User: What chemical problem does the NIPSNAP family protein from Pseudomonas pose for a nanobody? These are the sequences.

Target: MITCHVKYIVDPFQLPAFEAYSRQWIGLVTRMGGQHHGYFLPAEGANNIAYCLFSFPSLAAYEQYRRQAETDPECIAAVATATEQRFILSYERSFLKPLLG

Starting nanobody: QVQLVESGGGLVQVGGSLRLSCVVSGSFIGANEYGWYRQAPGKRREMVADIGSRGATSYAGSVKGRFTISRDNAKKTSYLQMNNVKPEDTGVYYCRLEMLLSYWGQGTQVTVSS

Modelled complex:
């Protein structure tokens, strides 16, 4: 089991757009075989940092998900919207070993 | 639209050097990774090198010590320096940009002659 952690720097004036994007990706990751652990949006403190976590059985499974997403019309459309509206300013992916309870 | 254009391919003699470039155009988000892949005729496309947004690199065993990947963020460009080339390095070289999705260039031909 491998967990993908993504830290986002978001445009604080476009948080509703980032929320809509996040809801799409929960479904997209799940449809492509991942277990999504959710998005964590700004609440108190920094107003421009968000996180998400999702897991796959292996890095190989994660790679297959990435290859599938490259040609998936819903993934392409979601990323095109994010790129055009610029509500994601930067991000960083890390791959972690989950330790749950 | 994100587009990748490779250049710098051509004919090179065994033991020689060649530098490939990949220029990215269009809107893109920071925090990205470049990769170089190659495909010989009748073979699958294989990874050659990649470089992360913080500069961490990795290489296929067959090119380690001979090839160097680099990036210039101001120019939105990745480079592949190919030194001491061998006949098995012949193929079409593709640039990949890993962002929210992956993007590919159309490739540049490298031919190693003896």
């Amino acid at each position: 089991m491998i967990t993908c952690h993504v830290k986002y720097i978001v445009d604080p004036f476009q948080l509703p757009a980032f929320e809509a994007y996040s809801r799409q990706w929960i479904g997209l990751v799940t449809r492509m075989g991942g277990q999504h652990h959710g998005y964590f949006l700004p609440a108190e403190g920094a107003n421009n940092i968000a996180y998400c976590l999702f897991s796959f059985p292996s890095l190989a499974a994660y790679e297959q998900y990435r290859r599938q997403a490259e040609t998936d019309p819903e993934c392409i459309a979601a990323v095109a919207t994010a790129t055009e509206q610029r509500f994601i300013l930067s991000y960083e992916r890390s791959f972690l070993k989950p330790l749950l309870g | 639209q994100v587009q990748l254009v490779e250049s710098g391919g051509g004919l090179v003699q065994v033991g020689g050097s060649l530098r490939l470039s990949c220029v990215v155009s269009g809107s893109f988000i920071g925090a990205n990774e470049y990769g170089w892949y190659r495909q010989a005729p009748g073979k699958r496309r294989e990874m050659v090198a990649d470089i992360g947004s913080r500069g961490a690199t990795s290489y296929a065993g067959s090119v380690k010590g001979r090839f160097t990947i680099s990036r210039d963020n101001a120019k939105k460009t990745s480079y592949l320096q190919m030194n001491n080339v061998k006949p098995e390095d012949t193929g079409v070289y593709y640039c990949r940009l890993e962002m929210l999705l992956s993007y590919w260039g159309q490739g540049t031909q490298v031919t190693v002659s003896s």

Reply: The site spans helices and a strand, mixing greasy side chains with charges of both signs. A binder must cover nonpolar surface without stranding polar groups away from water. The structures and binding effects discussed here are all computed, not measured. Numbering runs sequentially along each chain, not by an antibody scheme.

User: The starting design is our first template, and it has no reliable docking position, so its contacts are unknown. How does L100G+L101P, in the binder's CDR3, rank against it?

Reply: Below it in predicted binding, and still not reliably docked. Replacing leucines with flexible glycine and rigid proline may cost greasy surface or distort the loop, but the two effects cannot be separated.

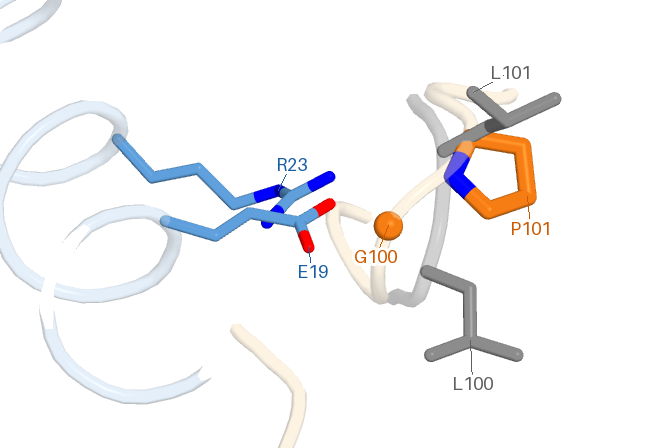
L100G+L101P near target E19 and R23, with the old binder laid onto the new pose, old side chains gray, new ones orange and target residues blue. Here and below, any dashes link polar atoms that lie close in one sampled model; the text goes by what most predictions agree on, which may be fewer bonds.

User: S27, in CDR1, also has no known partner. Does S27V enhance binding?

Reply: No, predicted binding is about the same. Valine makes no consistent contact with the target, which may be why losing the hydroxyl matters little. The template stays.

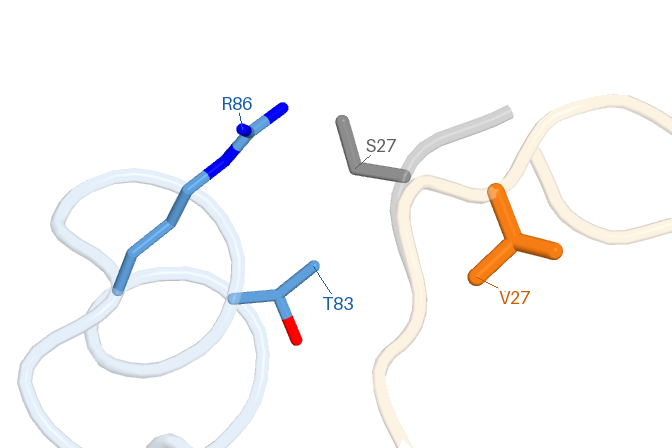
S27V with target T83 and R86.

User: Back in the unplaced CDR3, does L101N alone show enhanced affinity?

Reply: No, predicted affinity is diminished, and the docking remains uncertain. Asparagine is close to leucine in size but polar, so this position may need a nonpolar side chain.

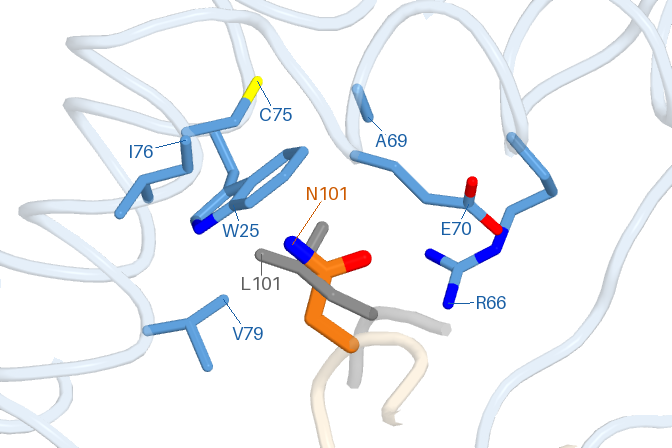
L101N with target residues including W25, A69, C75, I76 and V79.

User: What happens with I29R+A31M, at two CDR1 positions whose contacts are unknown?

Reply: Binding is expected to weaken. The mutant gains a positive charge and extra bulk, but without a dependable pose neither can be singled out.

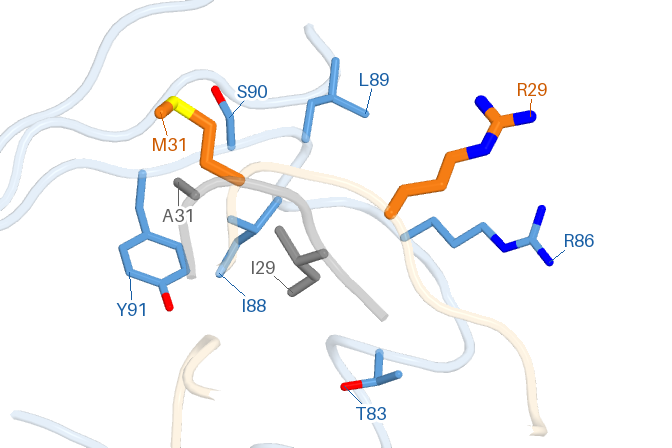
I29R+A31M with target T83, R86 and I88 through Y91.

User: Where does I29K alone rank, again with no established contacts for the isoleucine?

Reply: Below the template in the prediction, with its placement still unresolved. Position 29 may prefer a branched hydrocarbon to a long, positively charged side chain.

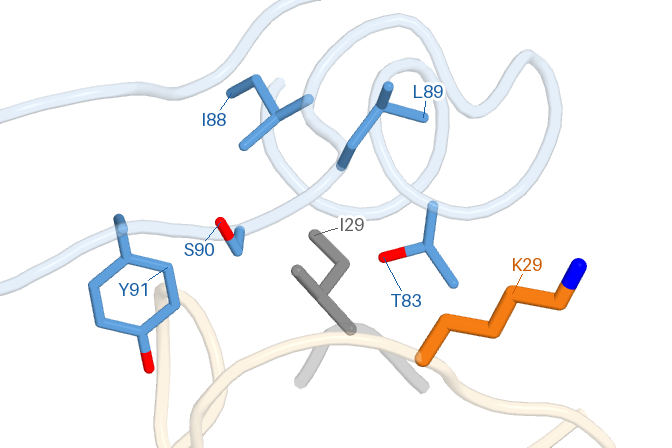
I29K with target T83 and I88 through Y91.

User: S102 in CDR3 has no defined partner either. Does S102D enhance binding?

Reply: Yes, predicted binding improves greatly, and this mutant becomes the template. The binder now has a defined pose, in which D102 forms salt bridges with target R66 and R67. Pairing with these adjacent arginines probably anchors the loop and outweighs repulsion from the target's nearby E70.

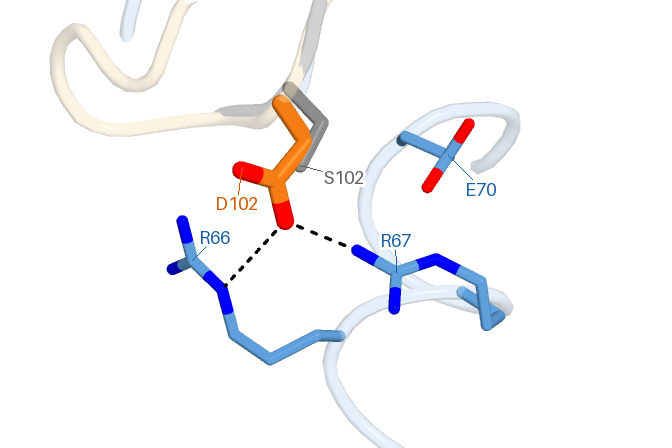
S102D with target R66, R67 and E70.

User: In this template, N32 of CDR1 rests against target Y91. Does N32S show enhanced affinity?

Reply: No, the modelled affinity falls. Serine only grazes Y91, and binder E98 and L100 lose hydrogen bonds to that tyrosine, although the M99 backbone gains one to target R93. Asparagine's size and shape may help organize the loops around Y91.

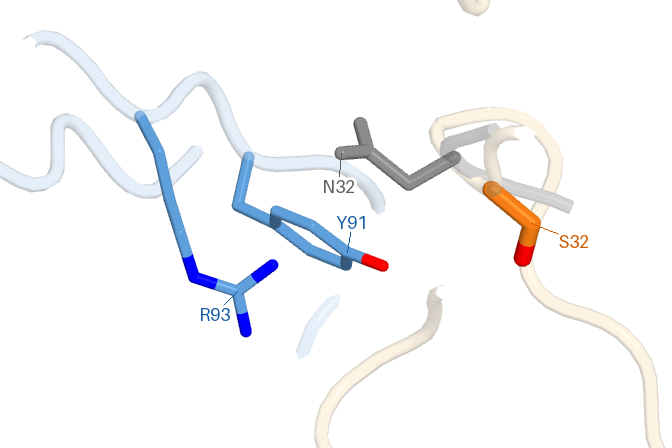
N32S with target Y91 and R93.

User: L100 nestles against target V79, I88 and Y91, while its backbone hydrogen-bonds to R66, Y91 and R93. What happens with L100Q?

Reply: Predicted binding gets much weaker, and the pose is no longer trustworthy. Glutamine could in principle make the same backbone bonds, so the likely problem is its polar amide in a greasy patch. The leucine side chain may be what holds that backbone in place.

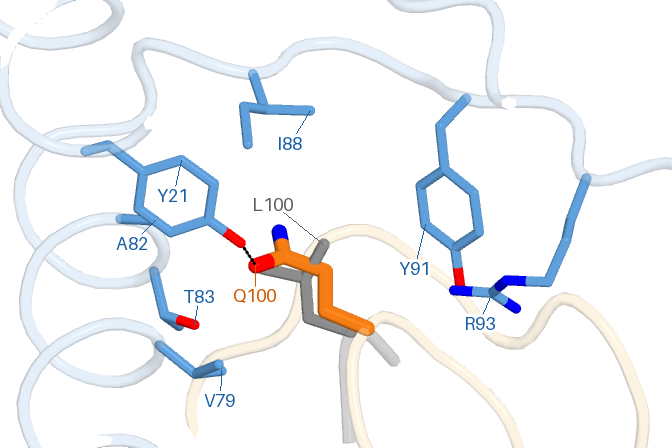
L100Q with target residues including V79, I88, Y91 and R93.

User: I29 lies against target T83 and R86, and D102 pairs with R66 and R67. How does I29F+D102S rank?

Reply: Below the template, as computed. F29 touches T83 but no longer R86, and S102 merely brushes R66 and E70. Binder E98 also loses its packing against target Y91, and L101 against C75. Losing the salt bridges is a plausible cause, given the S102D result, but the phenylalanine's share is unknown.

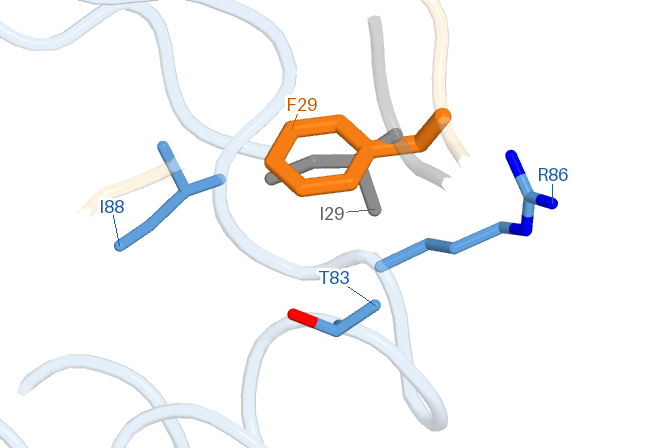
I29F with target T83, R86 and I88.

User: L101 sits among target W25, A69, C75, I76 and V79. Does L101S enhance binding?

Reply: No, it is predicted to reduce binding sharply. Serine reaches only V79, and the neighboring L100 loses its backbone bonds to target R66 and R93. As with asparagine, a polar residue seems a poor match for this hydrophobic pocket, and leaving it underfilled may loosen the loop.

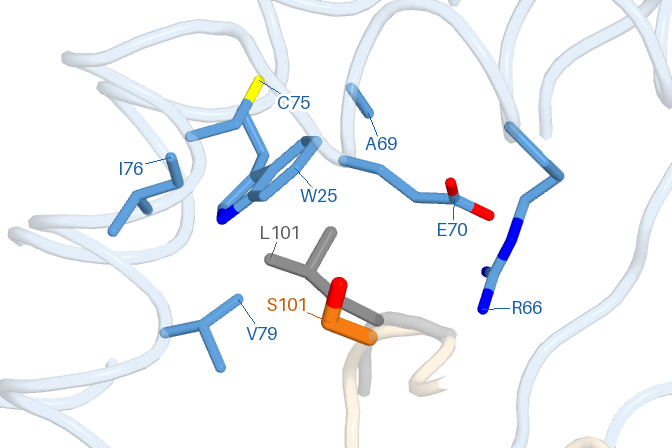
L101S with target residues including W25, A69, C75, I76 and V79.

User: F28 in CDR1 hydrogen-bonds to target R86 through its backbone. Does F28V show enhanced affinity?

Reply: No, expected affinity is diminished. V28 has no lasting target contact. Since the lost bond comes from the backbone, the ring may act indirectly by supporting the shape of CDR1.

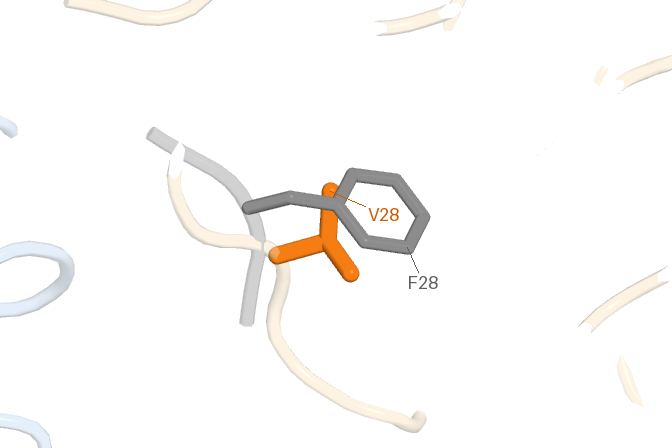
F28V, with no target residue close enough to be drawn.

User: A31 makes no consistent contact with the target. What happens with A31G?

Reply: Predicted binding improves, so A31G joins S102D in the template. Glycine itself only skims target Y91, but its neighbors shift. G30 forms a backbone-to-backbone hydrogen bond with Y91, I29 moves from target T83 to S90, and the M99 backbone bonds to R66. E98 gives up a hydrogen bond and packing with Y91. Glycine's small size and backbone freedom probably let CDR1 settle against the target strand.

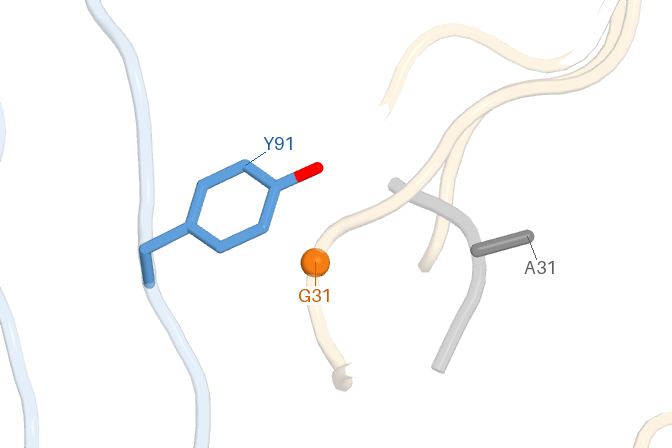
A31G with target Y91, the old binder laid onto the new pose.

User: S58 in CDR2 has no regular partner on the target. Where does S58N rank?

Reply: Level with the template in predicted binding, so it is not kept. Asparagine finds no stable partner either, as expected for a position outside the interface. D102 packs more against target R67, with no evident benefit.

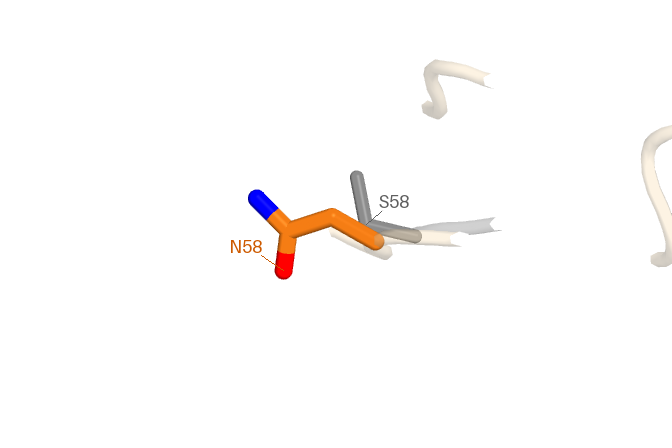
S58N, with no target residue close enough to be drawn.

User: N32 now only grazes target Y91. Does N32R enhance binding?

Reply: No, modelled binding drops steeply. Arginine also just brushes Y91, but the G30 backbone bond switches from target Y91 to L89, I29 leaves S90, and M99 loses its bond to R66. New bonds from the L100 backbone to Y91 and R93 do not compensate. With both a smaller and a larger replacement faring worse, asparagine may have the shape that keeps the loops aligned.

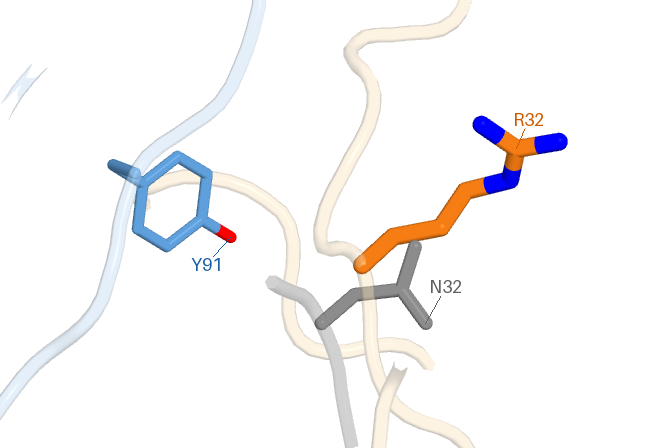
N32R with target Y91.

User: In the current template, L101 contacts target A69, C75, I76 and V79. Does L101F show enhanced affinity?

Reply: No, predicted affinity is lower. The ring keeps those contacts and adds target E70, while new backbone bonds link D102 to E70 and G30 to L89. However, binder L100 leaves target I88, M99 loses its bond to R66, and W104 loses its bond to E70. The pocket seems to want leucine's size as well as its greasiness, and a bulkier ring may displace the loop.

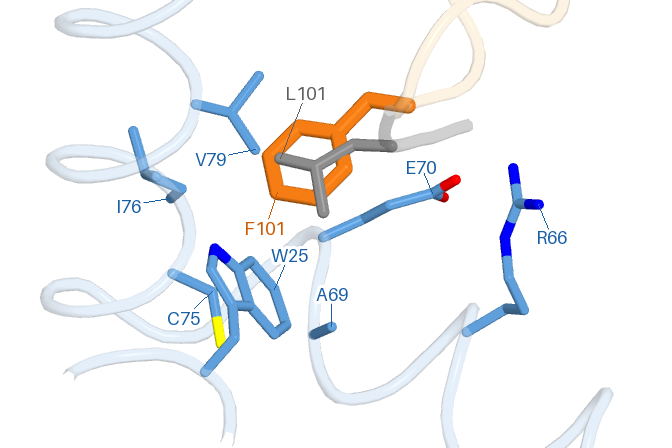
L101F with target residues including A69, E70, C75, I76 and V79.

User: G30 in CDR1 and E98 in CDR3 both bond to target Y91 through their backbones, and E98 forms a salt bridge with R93. What happens with G30A+E98K?

Reply: Binding is predicted to improve, and both mutations enter the template. A30 and K98 keep the backbone bonds to Y91, and the N32 backbone adds another. The R93 salt bridge disappears, while D102 packs against target R66 and loses its bridge to R67. Alanine may stiffen CDR1, but the contacts do not clearly explain the gain, and neither mutation can be credited alone.

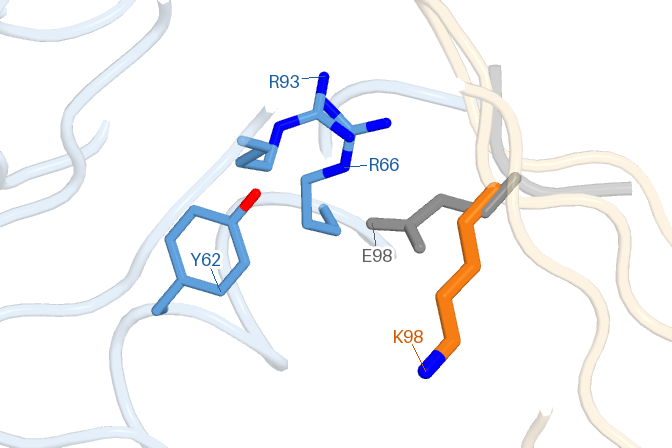
E98K with target Y62, R66 and R93.

User: Which design is best overall?

Reply: The one carrying G30A+A31G+E98K+S102D. It has a confidently modelled interface and is predicted to bind far better than the start.

Final nanobody: QVQLVESGGGLVQVGGSLRLSCVVSGSFIAGNEYGWYRQAPGKRREMVADIGSRGATSYAGSVKGRFTISRDNAKKTSYLQMNNVKPEDTGVYYCRLKMLLDYWGQGTQVTVSS

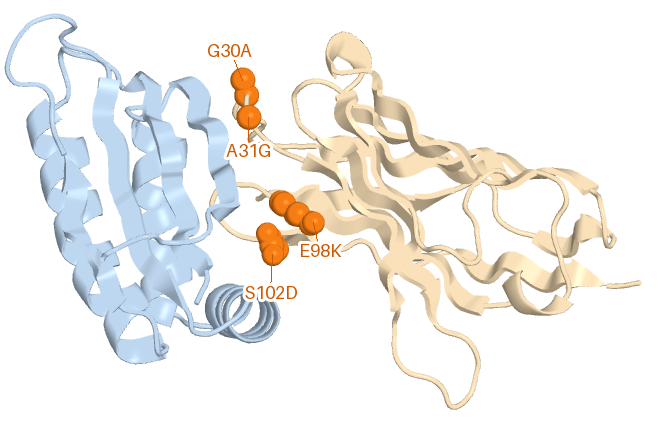
The whole final complex, with the target pale blue, the binder pale orange and side chains that differ from the start as orange spheres.

User: What does this target want from a binder?

Reply: The predictions favor a CDR3 with two leucines followed by an acid. L100 covers target V79, I88 and Y91, L101 fills the pocket of A69, C75, I76 and V79, and D102 pairs with R66. Backbone hydrogen bonds surround this core, from binder A30, N32 and K98 to target Y91, from M99 to R66 and R93, and from L100 to R66. The model also pairs binder R54 with target E92, R96 with E63 and W104 with E70, though no mutant tests those binder positions.

In CDR1, the predictions favor phenylalanine at 28, isoleucine at 29, glycine at 31 and asparagine at 32, while A30 and the CDR3 residue K98 are supported only as a pair. The substitutions tried at 27 and 58 make little difference. The predictions argue against polar side chains at 100 or 101, a bulky ring at 101, lysine at 29, serine or arginine at 32, and giving up the acid at 102.